# Mutating an antibody Fv against a passerine TOG domain-containing protein

The target is a TOG domain-containing protein from perching birds (Passeriformes), and the sequence used may represent a single domain.

Target sequence: MPQLAPLLEAQRHLSPEVVERYALPVLWSFLENKALPVRSSSVRTVATKLASALYEVMGTKLKKCAASKPPRVQENLSNILGR

Starting Fv: VH: QVQLQESGPGLVKPSETLSLTCTVSGGSSLSKYQILGWIRQPPGKGLEWIGSILIGVMATYNPSLKSRVTISVDTSKNQFSLKMNSMTAADTAVYYCARGPSKSDLPPGSRSGINFLYWGQGTLVTVSS VL: QSALTQPPSVSGAPGQRVAISCTGSSANIGAGDYVHWYQQLPRTAPKLLIYGNSNRASGVPDRFSGSQSGTSASLVITGLQPEDEADYFCQSLPSSTPYTVFGTGTKVTVL

Predicted starting complex, target first:
């Protein structure tokens, strides 16, 4: 699993399109609720920051990109963003 | 002036592993958040992206090649490398290393997309017994 | 399969205008992403020509221009010159992926 902290730090140095292209696969992996500990508040906090940062850059495009993902991913994304 | 140069064997036997190194010199040294890539071109054919690495973050690979490709970076040597396992005759190509623009390469505030500004001269790799 | 489709060749006489198309596949290639163009002279590495759909790279003459609409892009060369004889490749990323895709390539012949 890629480290979330490097991706969050990278967004401050990269163009929005680079952030979108490299960060989306990591977000999907987290939202699929695989081997990551879902009870970790620090992991959840970092993932919420990633989803929020991507939403700030992409707006509604983020949900459009998520539409091709399993229902669990779409539900988790909506829950994290409150949207 | 940033310069990239591929180095490695020109001849590889079938089933063996290709190892290529790209050395970066001149201008900007390799550092975090730069995008580096490997692209190949079979003789007389088009360009095929092999993979890219966003330094310090992650690598991404062409899905058709992903199972046998690794890209790595050594910033202390200003080098990055391609390792490709299980070579076949179909892998005969000119191999290029490439690098995307930094923010200083572009007008302020421009949206450049993801592309390759600097290219090595290319090195022919032939796979034959 | 996600290659961007280009015509195999186009030709024109010196001074004429040629256009090269780059279209995404039915799998949604190029939509919403910038398209870039490379010139490859014989036996040389590709050279970035146009980036971000329409921006000329440093040193590229203004007779080269790019545009994008929908899932298609176009490179236009006006005032065609003998040194423009080369292969031209478009490049982008499919929607929502970090995968780079090159076009199939177009040979420009100056008559």
């Amino acid at each position: 699993m890629p480290q979330l902290a490097p991706l969050l730090e990278a967004q401050r140095h990269l163009s929005p399109e680079v952030v979108e292209r490299y960060a989306l696969p990591v977000l999907w992996s987290f939202l699929e609720n695989k081997a990551l500990p879902v009870r970790s508040s620090s992991v959840r906090t970092v993932a919420t920051k990633l989803a929020s940062a991507l939403y700030e850059v992409m707006g509604t495009k983020l949900k459009k990109c998520a539409a091709s993902k399993p229902p669990r991913v779409q539900e988790n994304l909506s829950n994290i963003l409150g949207r | 002036q940033v310069q990239l140069q591929e180095s490695g064997p020109g001849l590889v036997k079938p089933s063996e592993t290709l190892s290529l190194t790209c050395t970066v010199s001149g201008g900007s040294s390799l550092s975090k958040y730069q995008i580096l890539g490997w692209i190949r071109q079979p003789p007389g054919k088009g360009l095929e992206w092999i993979g890219s690495i966003l330094i310090g973050v992650m690598a991404t690979y062409n899905p058709s090649l992903k199972s046998r490709v690794t890209i790595s970076v050594d910033t202390s040597k200003n080098q990055f490398s391609l390792k490709m396992n299980s070579m076949t005759a179909a892998d005969t190509a000119v191999y290029y290393c490439a690098r995307g623009p930094s923010k200083s390469d572009l007008p302020p505030g421009s949206r450049s997309g993801i592309n390759f500004l600097y290219w090595g001269q290319g090195t022919l790799v032939t796979v034959s017994s | 399969q996600s290659a961007l489709t280009q015509p195999p060749s186009v030709s024109g006489a010196p001074g004429q205008r040629v256009a090269i198309s780059c279209t995404g596949s039915s799998a949604n290639i190029g939509a919403g992403d910038y398209v870039h163009w490379y010139q490859q002279l014989p036996r040389t590495a590709p050279k970035l020509l146009i980036y971000g759909n329409s921006n000329r790279a440093s040193g590229v003459p203004d007779r080269f221009s790019g545009s994008q609409s929908g899932t298609s892009a176009s490179l236009v060369i006006t005032g065609l010159q003998p040194e423009d004889e080369a292969d031209y490749f478009c490049q982008s990323l499919p929607s929502s992926t970090p995968y780079t895709v090159f076009g199939t390539g177009t040979k420009v012949t100056v008559l």

The site is mostly helical, with a short loop at L14 and S15. Initially, VH covers target L7, E9, A10, H13, L14, V18 and Y22, while both antibody chains meet E17 and R21. Numbering is sequential along each chain. Antibody residues are labelled VH or VL, and unlabelled residues belong to the target.

All structures are computed, and each effect comes from comparing predicted interfaces rather than from measurement. Every mutant is made from, and compared with, the baseline, meaning the best design so far.

## VH K103P and VL T97Y

VH K103P with VL T97Y ranks lower than the starting design. The original CDR3 residues only graze H13 and R21, respectively. The mutant has no reliable pose, so the contacts leave the loss unexplained.

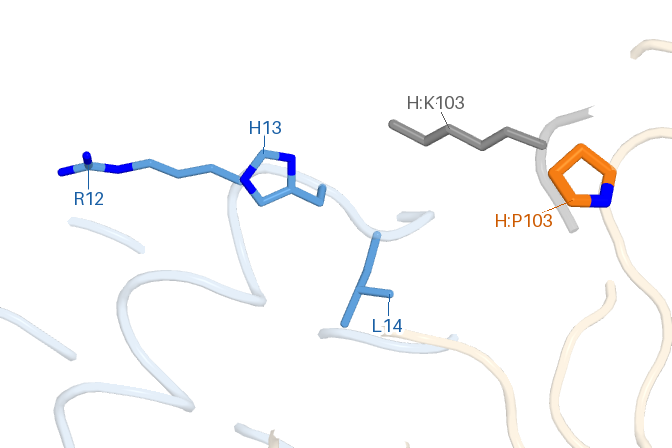
VH K103P near target R12, H13 and L14, with the old side chain gray, the new one orange and target residues blue. The close-ups each come from a single predicted structure, whose polar contacts are dashed; only those that persist from model to model count as bonds in the text.

## VH M58L/K103S and VL S96F/T97G

Predicted affinity is lower for VH M58L/K103S with VL S96F/T97G. Of the replaced residues, only VH M58 has a substantial contact, against Y22. The mutant cannot be placed confidently, and no single mutation can be blamed.

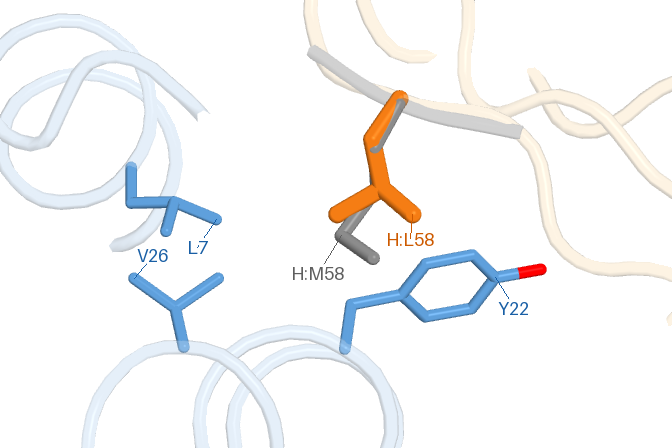
VH M58L, laid onto the baseline pose, with target L7, Y22 and V26.

## VL D33S/S96Q

VL D33S/S96Q ranks much higher and becomes the baseline. In CDR-L3, VL S96 only brushes the target, whereas glutamine packs against L24 and C65 and hydrogen-bonds to W28 and the C65 backbone. Its longer arm and amide tip plausibly reach partners that serine cannot. VL D33S gives up a salt bridge to R21, so that charge pair appears dispensable here, although neither mutation is tested alone.

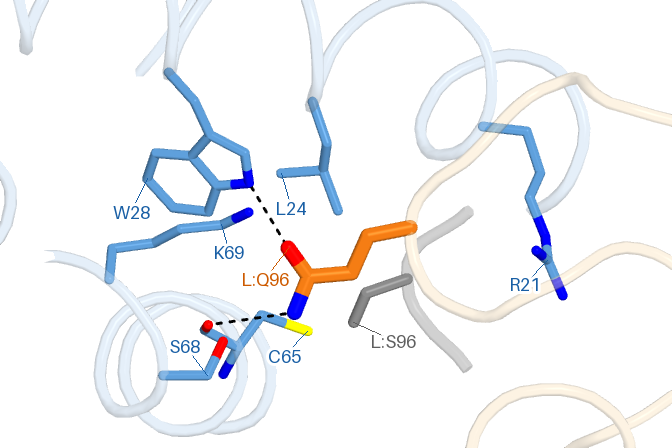
VL S96Q among target R21, L24, W28, C65, S68 and K69.

## VH S52D/G113L

The predicted effect of VH S52D/G113L is strongly negative. VH S52 hardly reaches Y22, while aspartate hydrogen-bonds to it and forms a salt bridge with R21. However, VH L113 trades glycine's backbone hydrogen bond to E17 for packing, and VL L93 and VL P94 lose their backbone bonds to R21. The new salt bridge may come at the expense of the existing arrangement around that arginine.

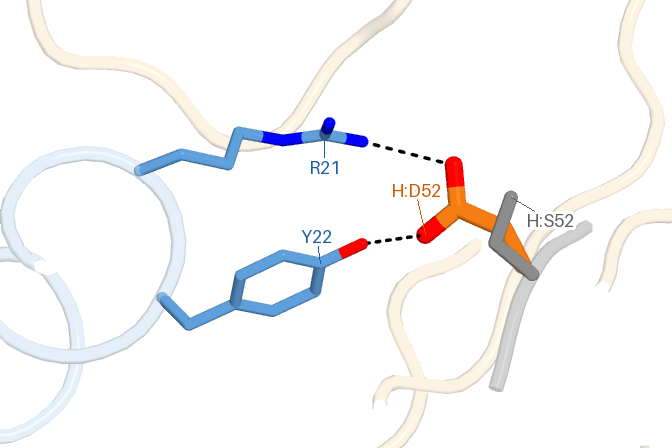
VH S52D beside target R21 and Y22.

## VH M58Y and VL L93S

With VH M58Y and VL L93S, the modelled interaction gets stronger, and both mutations are carried forward. In CDR-H2, tyrosine keeps methionine's packing on Y22, extends to V26 and hydrogen-bonds to the Y22 backbone. VL S93 retains a backbone bond to R21 and swaps leucine's packing for further hydrogen bonding. Both hydroxyls find partners, so either could contribute.

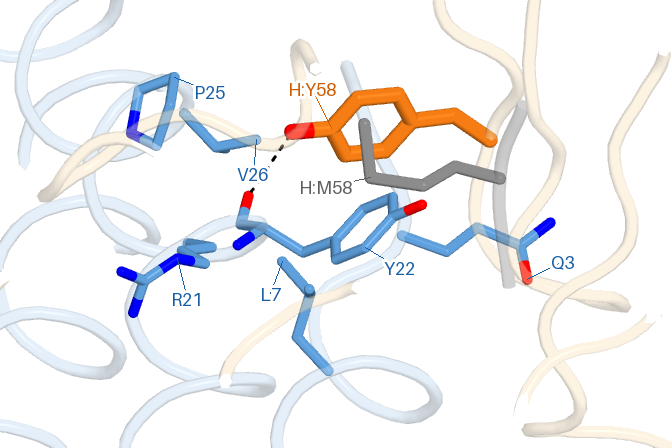
VH M58Y with target Q3, L7, R21, Y22, P25 and V26.

## VH Y33D and VL P94G

VH Y33D with VL P94G ranks far lower and yields no dependable pose. In the baseline, VH Y33 of CDR-H1 lies across P6, E9, A10 and H13 and hydrogen-bonds to E9. Aspartate lacks that broad surface and could repel E9. Glycine may also loosen CDR-L3, where the VL P94 backbone bonds to R21.

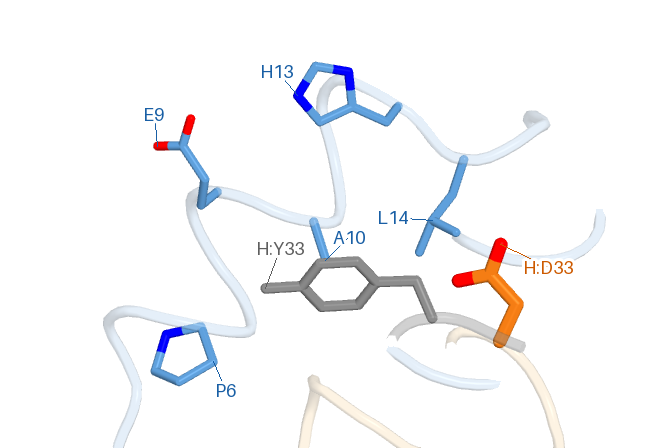
VH Y33D against target P6, E9, A10, H13 and L14.

## VH I35V/S102G and VL P94E/Y99D

Predicted affinity is higher for VH I35V/S102G with VL P94E/Y99D, making this the new baseline. Direct contacts change little. VH V35 still skims V18 and Y22, VH G102 now grazes H13, VL E94 keeps the backbone bond to R21, and VL D99 makes no stable contact.

The gain may therefore be indirect. VH K103 acquires a hydrogen bond to the Q11 backbone, VH S112 bonds to S15, and VH V57 packs on Q3, although VH G113 loses its bond to E17.

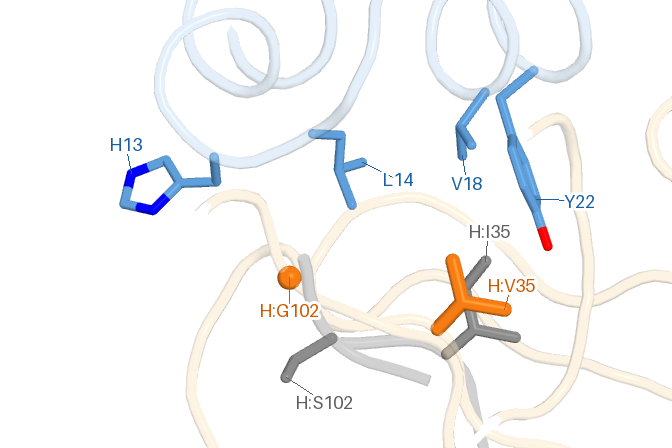
VH I35V/S102G near target H13, L14, V18 and Y22.

## VH S52N/G113L

VH S52N/G113L has a negative predicted effect. Asparagine, like serine, scarcely contacts Y22. Leucine adds packing on E17, but the VH K103 bond to Q11 and the VH V57 contact with Q3 disappear. Bulk at VH 113 may displace CDR-H3, though both leucine mutants also alter VH 52.

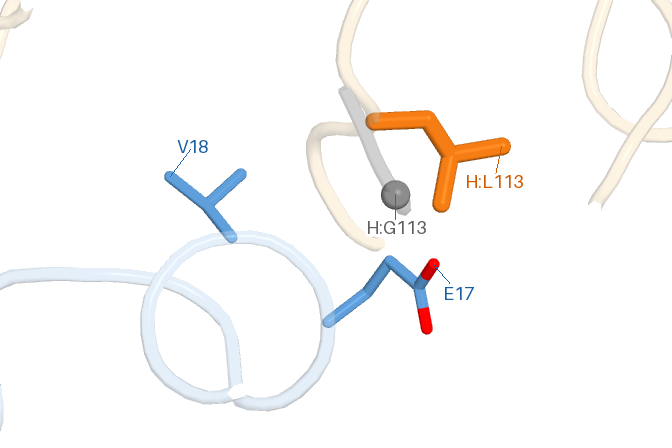
VH G113L next to target E17 and V18.

## VH L54G/V57E/Y58W/R111N

VH L54G/V57E/Y58W/R111N ranks far below the baseline, with no trustworthy pose. Glycine removes the side chain that packs on L14 and Y22, glutamate puts charge where valine meets L7, and tryptophan lacks the hydroxyl of VH Y58. The VH R111 contact with E17 is also at stake. Any of these could matter.

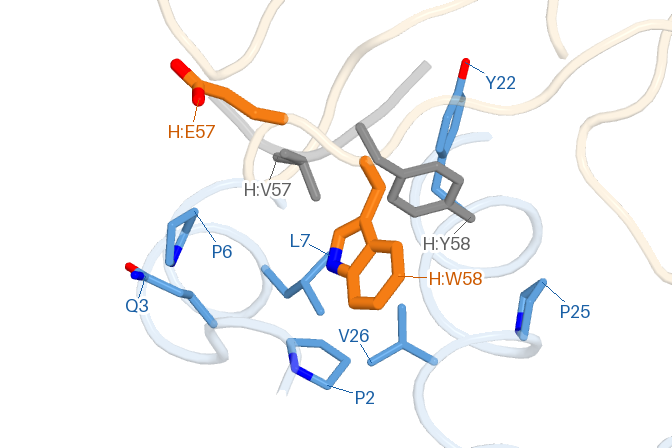
VH V57E/Y58W with target P2, Q3, P6, L7, Y22, P25 and V26.

## VH Y33F/L54R

The modelled interaction gets much weaker with VH Y33F/L54R, and the pose is uncertain. Phenylalanine keeps the ring but cannot hydrogen-bond to E9. Arginine introduces charge where leucine packs against L14 and Y22, probably a poor match for that nonpolar patch.

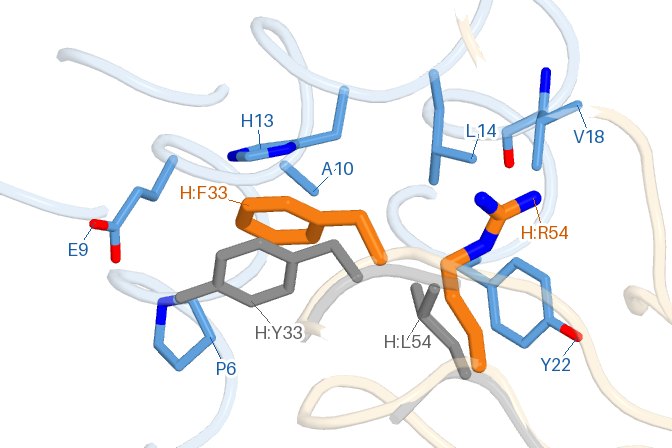
VH Y33F/L54R, laid onto the baseline pose, with target P6, E9, A10, H13, L14, V18 and Y22.

## VH G102N/R111K and VL S33F/T97N

For VH G102N/R111K with VL S33F/T97N, predicted affinity is much lower. VH K111 preserves packing on E17, and VH N102 loses only a glancing contact with H13. In this baseline, VL S33 and the VL T97 backbone both hydrogen-bond to R21, and neither replacement does. Those lost bonds are a likely cause.

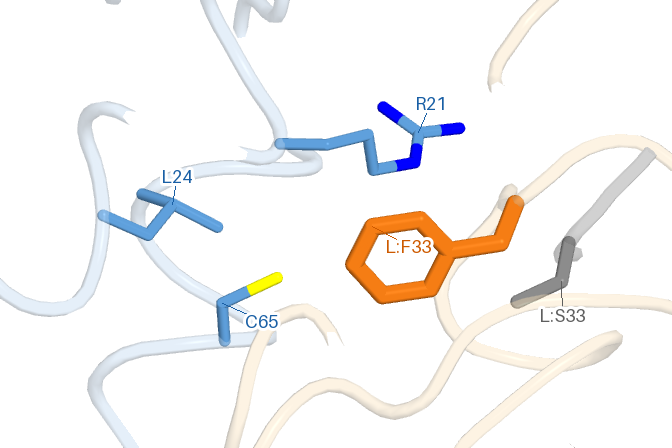
VL S33F near target R21, L24 and C65.

## VH S52W/V57W/S112H/G113F

VH S52W/V57W/S112H/G113F ranks much lower and has no credible placement. Large rings replace small residues facing Y22, L7, S15 and E17, including the serine that bonds to S15. Crowding is a plausible explanation.

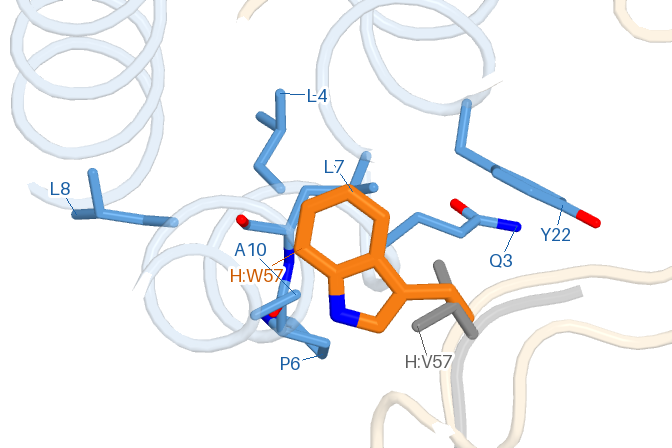
VH V57W, laid onto the baseline pose, with target Q3, L4, P6, L7, A10 and Y22.

## VH Y33M and VL T97Y

Combining VH Y33M with VL T97Y has a large negative predicted effect. Methionine covers the same residues as tyrosine but loses the E9 hydrogen bond. VL Y97 packs on P25 and bonds to K69, yet gives up the backbone bond to R21. The new contacts apparently fail to compensate.

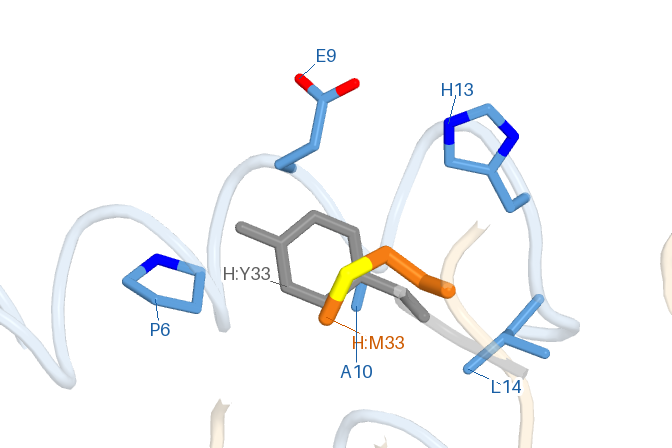
VH Y33M along target P6, E9, A10, H13 and L14.

## VH S112H and VL T97F

VH S112H with VL T97F makes the modelled interaction far weaker. Histidine packs against S15 without serine's hydrogen bond, and phenylalanine meets P25 instead of bonding to R21. VH K103 also loses its hold on Q11 and L14. Packing again seems a poor substitute for polar contacts.

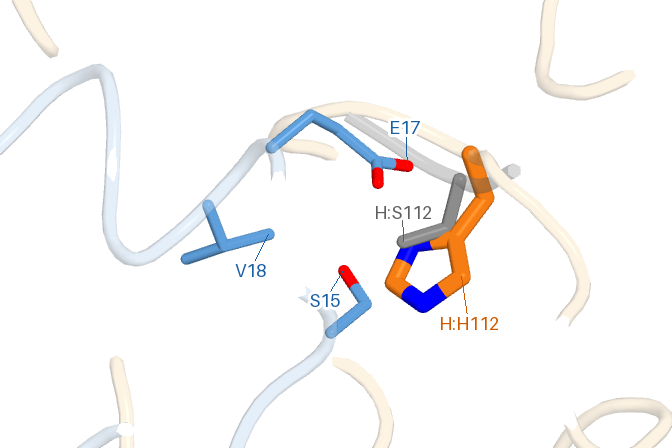
VH S112H beside target S15, E17 and V18.

## VH S110V/G113D/I114T and VL S95R

Predicted affinity is far lower with VH S110V/G113D/I114T and VL S95R. VH D113 gains hydrogen bonds to S15 and E17 but brings negative charge close to that glutamate. VH T114 bonds to E17 while losing isoleucine's packing on V18 and Y22. Repulsion and lost nonpolar contact probably outweigh the new bonds. The other replacements forfeit only marginal contacts.

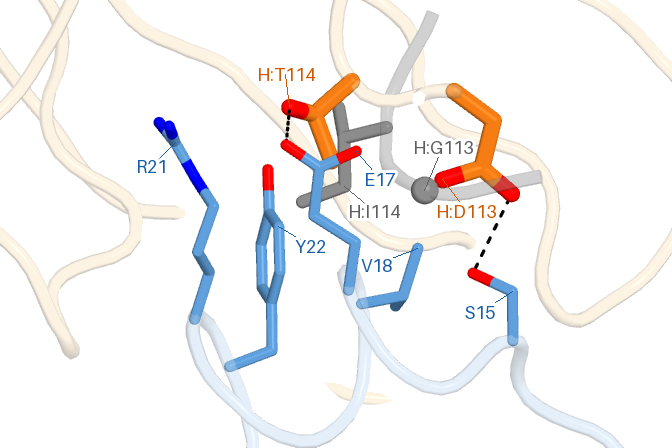
VH G113D/I114T with target S15, E17, V18, R21 and Y22.

## VH Y58S/K103R/R111S and VL S33D

VH Y58S/K103R/R111S with VL S33D ranks much lower. VH S58 loses tyrosine's hold on Y22 and V26, and VH S111 only brushes E17. VH R103 keeps the Q11 bond but loses L14 packing and the backbone bond with H13. VL D33 restores the R21 salt bridge but lies near E17, whose like charge may offset the benefit.

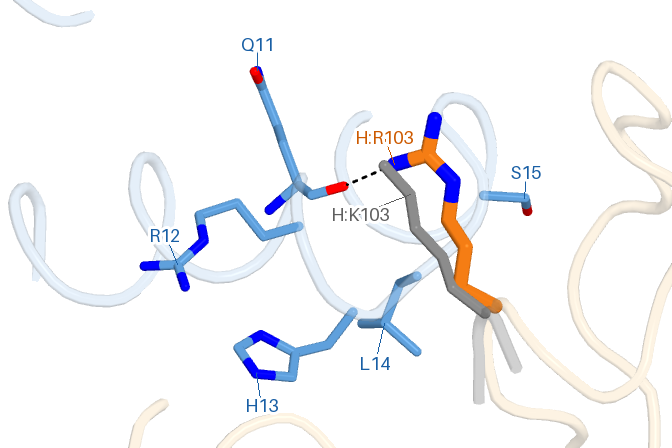
VH K103R beside target Q11, R12, H13, L14 and S15.

## VH Y33L/Y58G and VL G32A/S93H

The predicted effect is strongly negative for VH Y33L/Y58G with VL G32A/S93H. VH L33 packs only on A10 and L14, and VH G58 hardly reaches Y22. VL H93 adds packing on R21, while VL A32 loses a faint contact there. Removing both tyrosines, with their rings and hydrogen bonds, probably dominates.

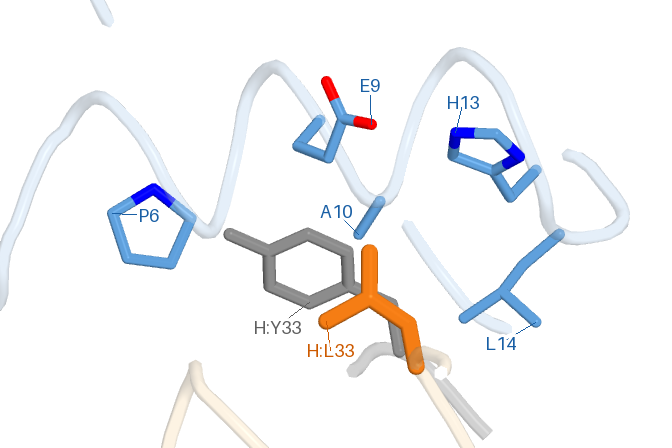
VH Y33L facing target P6, E9, A10, H13 and L14.

## VH Y58A/S110T/I114R and VL Y34D

VH Y58A/S110T/I114R with VL Y34D gives a much weaker modelled interaction. VH A58 packs on P2 and Y22 but loses V26 and the hydrogen bond. VH R114 abandons V18 and Y22 and places positive charge beside R21, a likely source of repulsion. VL D34 loses tyrosine's packing on E17, and VH T110 makes no lasting contact.

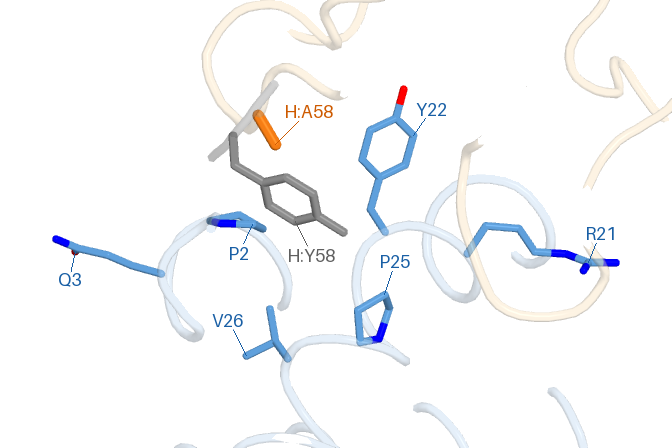
VH Y58A with target P2, Q3, R21, Y22, P25 and V26.

## The resulting design

The best design carries VH I35V/M58Y/S102G and VL D33S/L93S/P94E/S96Q/Y99D. It ranks far higher than the starting Fv, and its interface is predicted with confidence.

Final Fv: VH: QVQLQESGPGLVKPSETLSLTCTVSGGSSLSKYQVLGWIRQPPGKGLEWIGSILIGVYATYNPSLKSRVTISVDTSKNQFSLKMNSMTAADTAVYYCARGPGKSDLPPGSRSGINFLYWGQGTLVTVSS VL: QSALTQPPSVSGAPGQRVAISCTGSSANIGAGSYVHWYQQLPRTAPKLLIYGNSNRASGVPDRFSGSQSGTSASLVITGLQPEDEADYFCQSSESQTPDTVFGTGTKVTVL

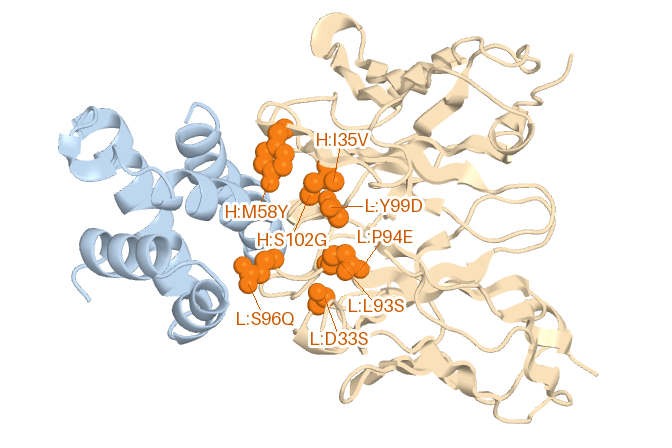
The final complex, with the target pale blue, the Fv pale orange and side chains that differ from the start as orange spheres.

## What the target favors

Every mutant combines several changes, so preferences at individual positions are inferences. The predictions favor side chains that both pack and hydrogen-bond: tyrosine at VH 33 for the P6–H13 surface, tyrosine at VH 58 for Y22 and V26, and glutamine at VL 96 for L24, W28 and C65. Aliphatic residues at VH 54, 57 and 114 suit the patch formed by L7, L14, V18 and Y22.

Around the target's short loop, the predictions favor lysine at VH 103, serine at VH 112 and glycine at VH 113, with VH R111 and VL Y34 against E17. R21 appears best held by hydrogen bonds from a neutral serine at VL 33 and the CDR-L3 backbone, with threonine kept at VL 97.

The predictions disfavor replacing either VH tyrosine, adding bulk at VH 112, VH 113 or VL 97, and putting charge on the nonpolar patch. Acidic groups near E17 and basic groups near R21 also accompany lower rankings, and neither mutant that adds a salt bridge to R21 improves on its baseline.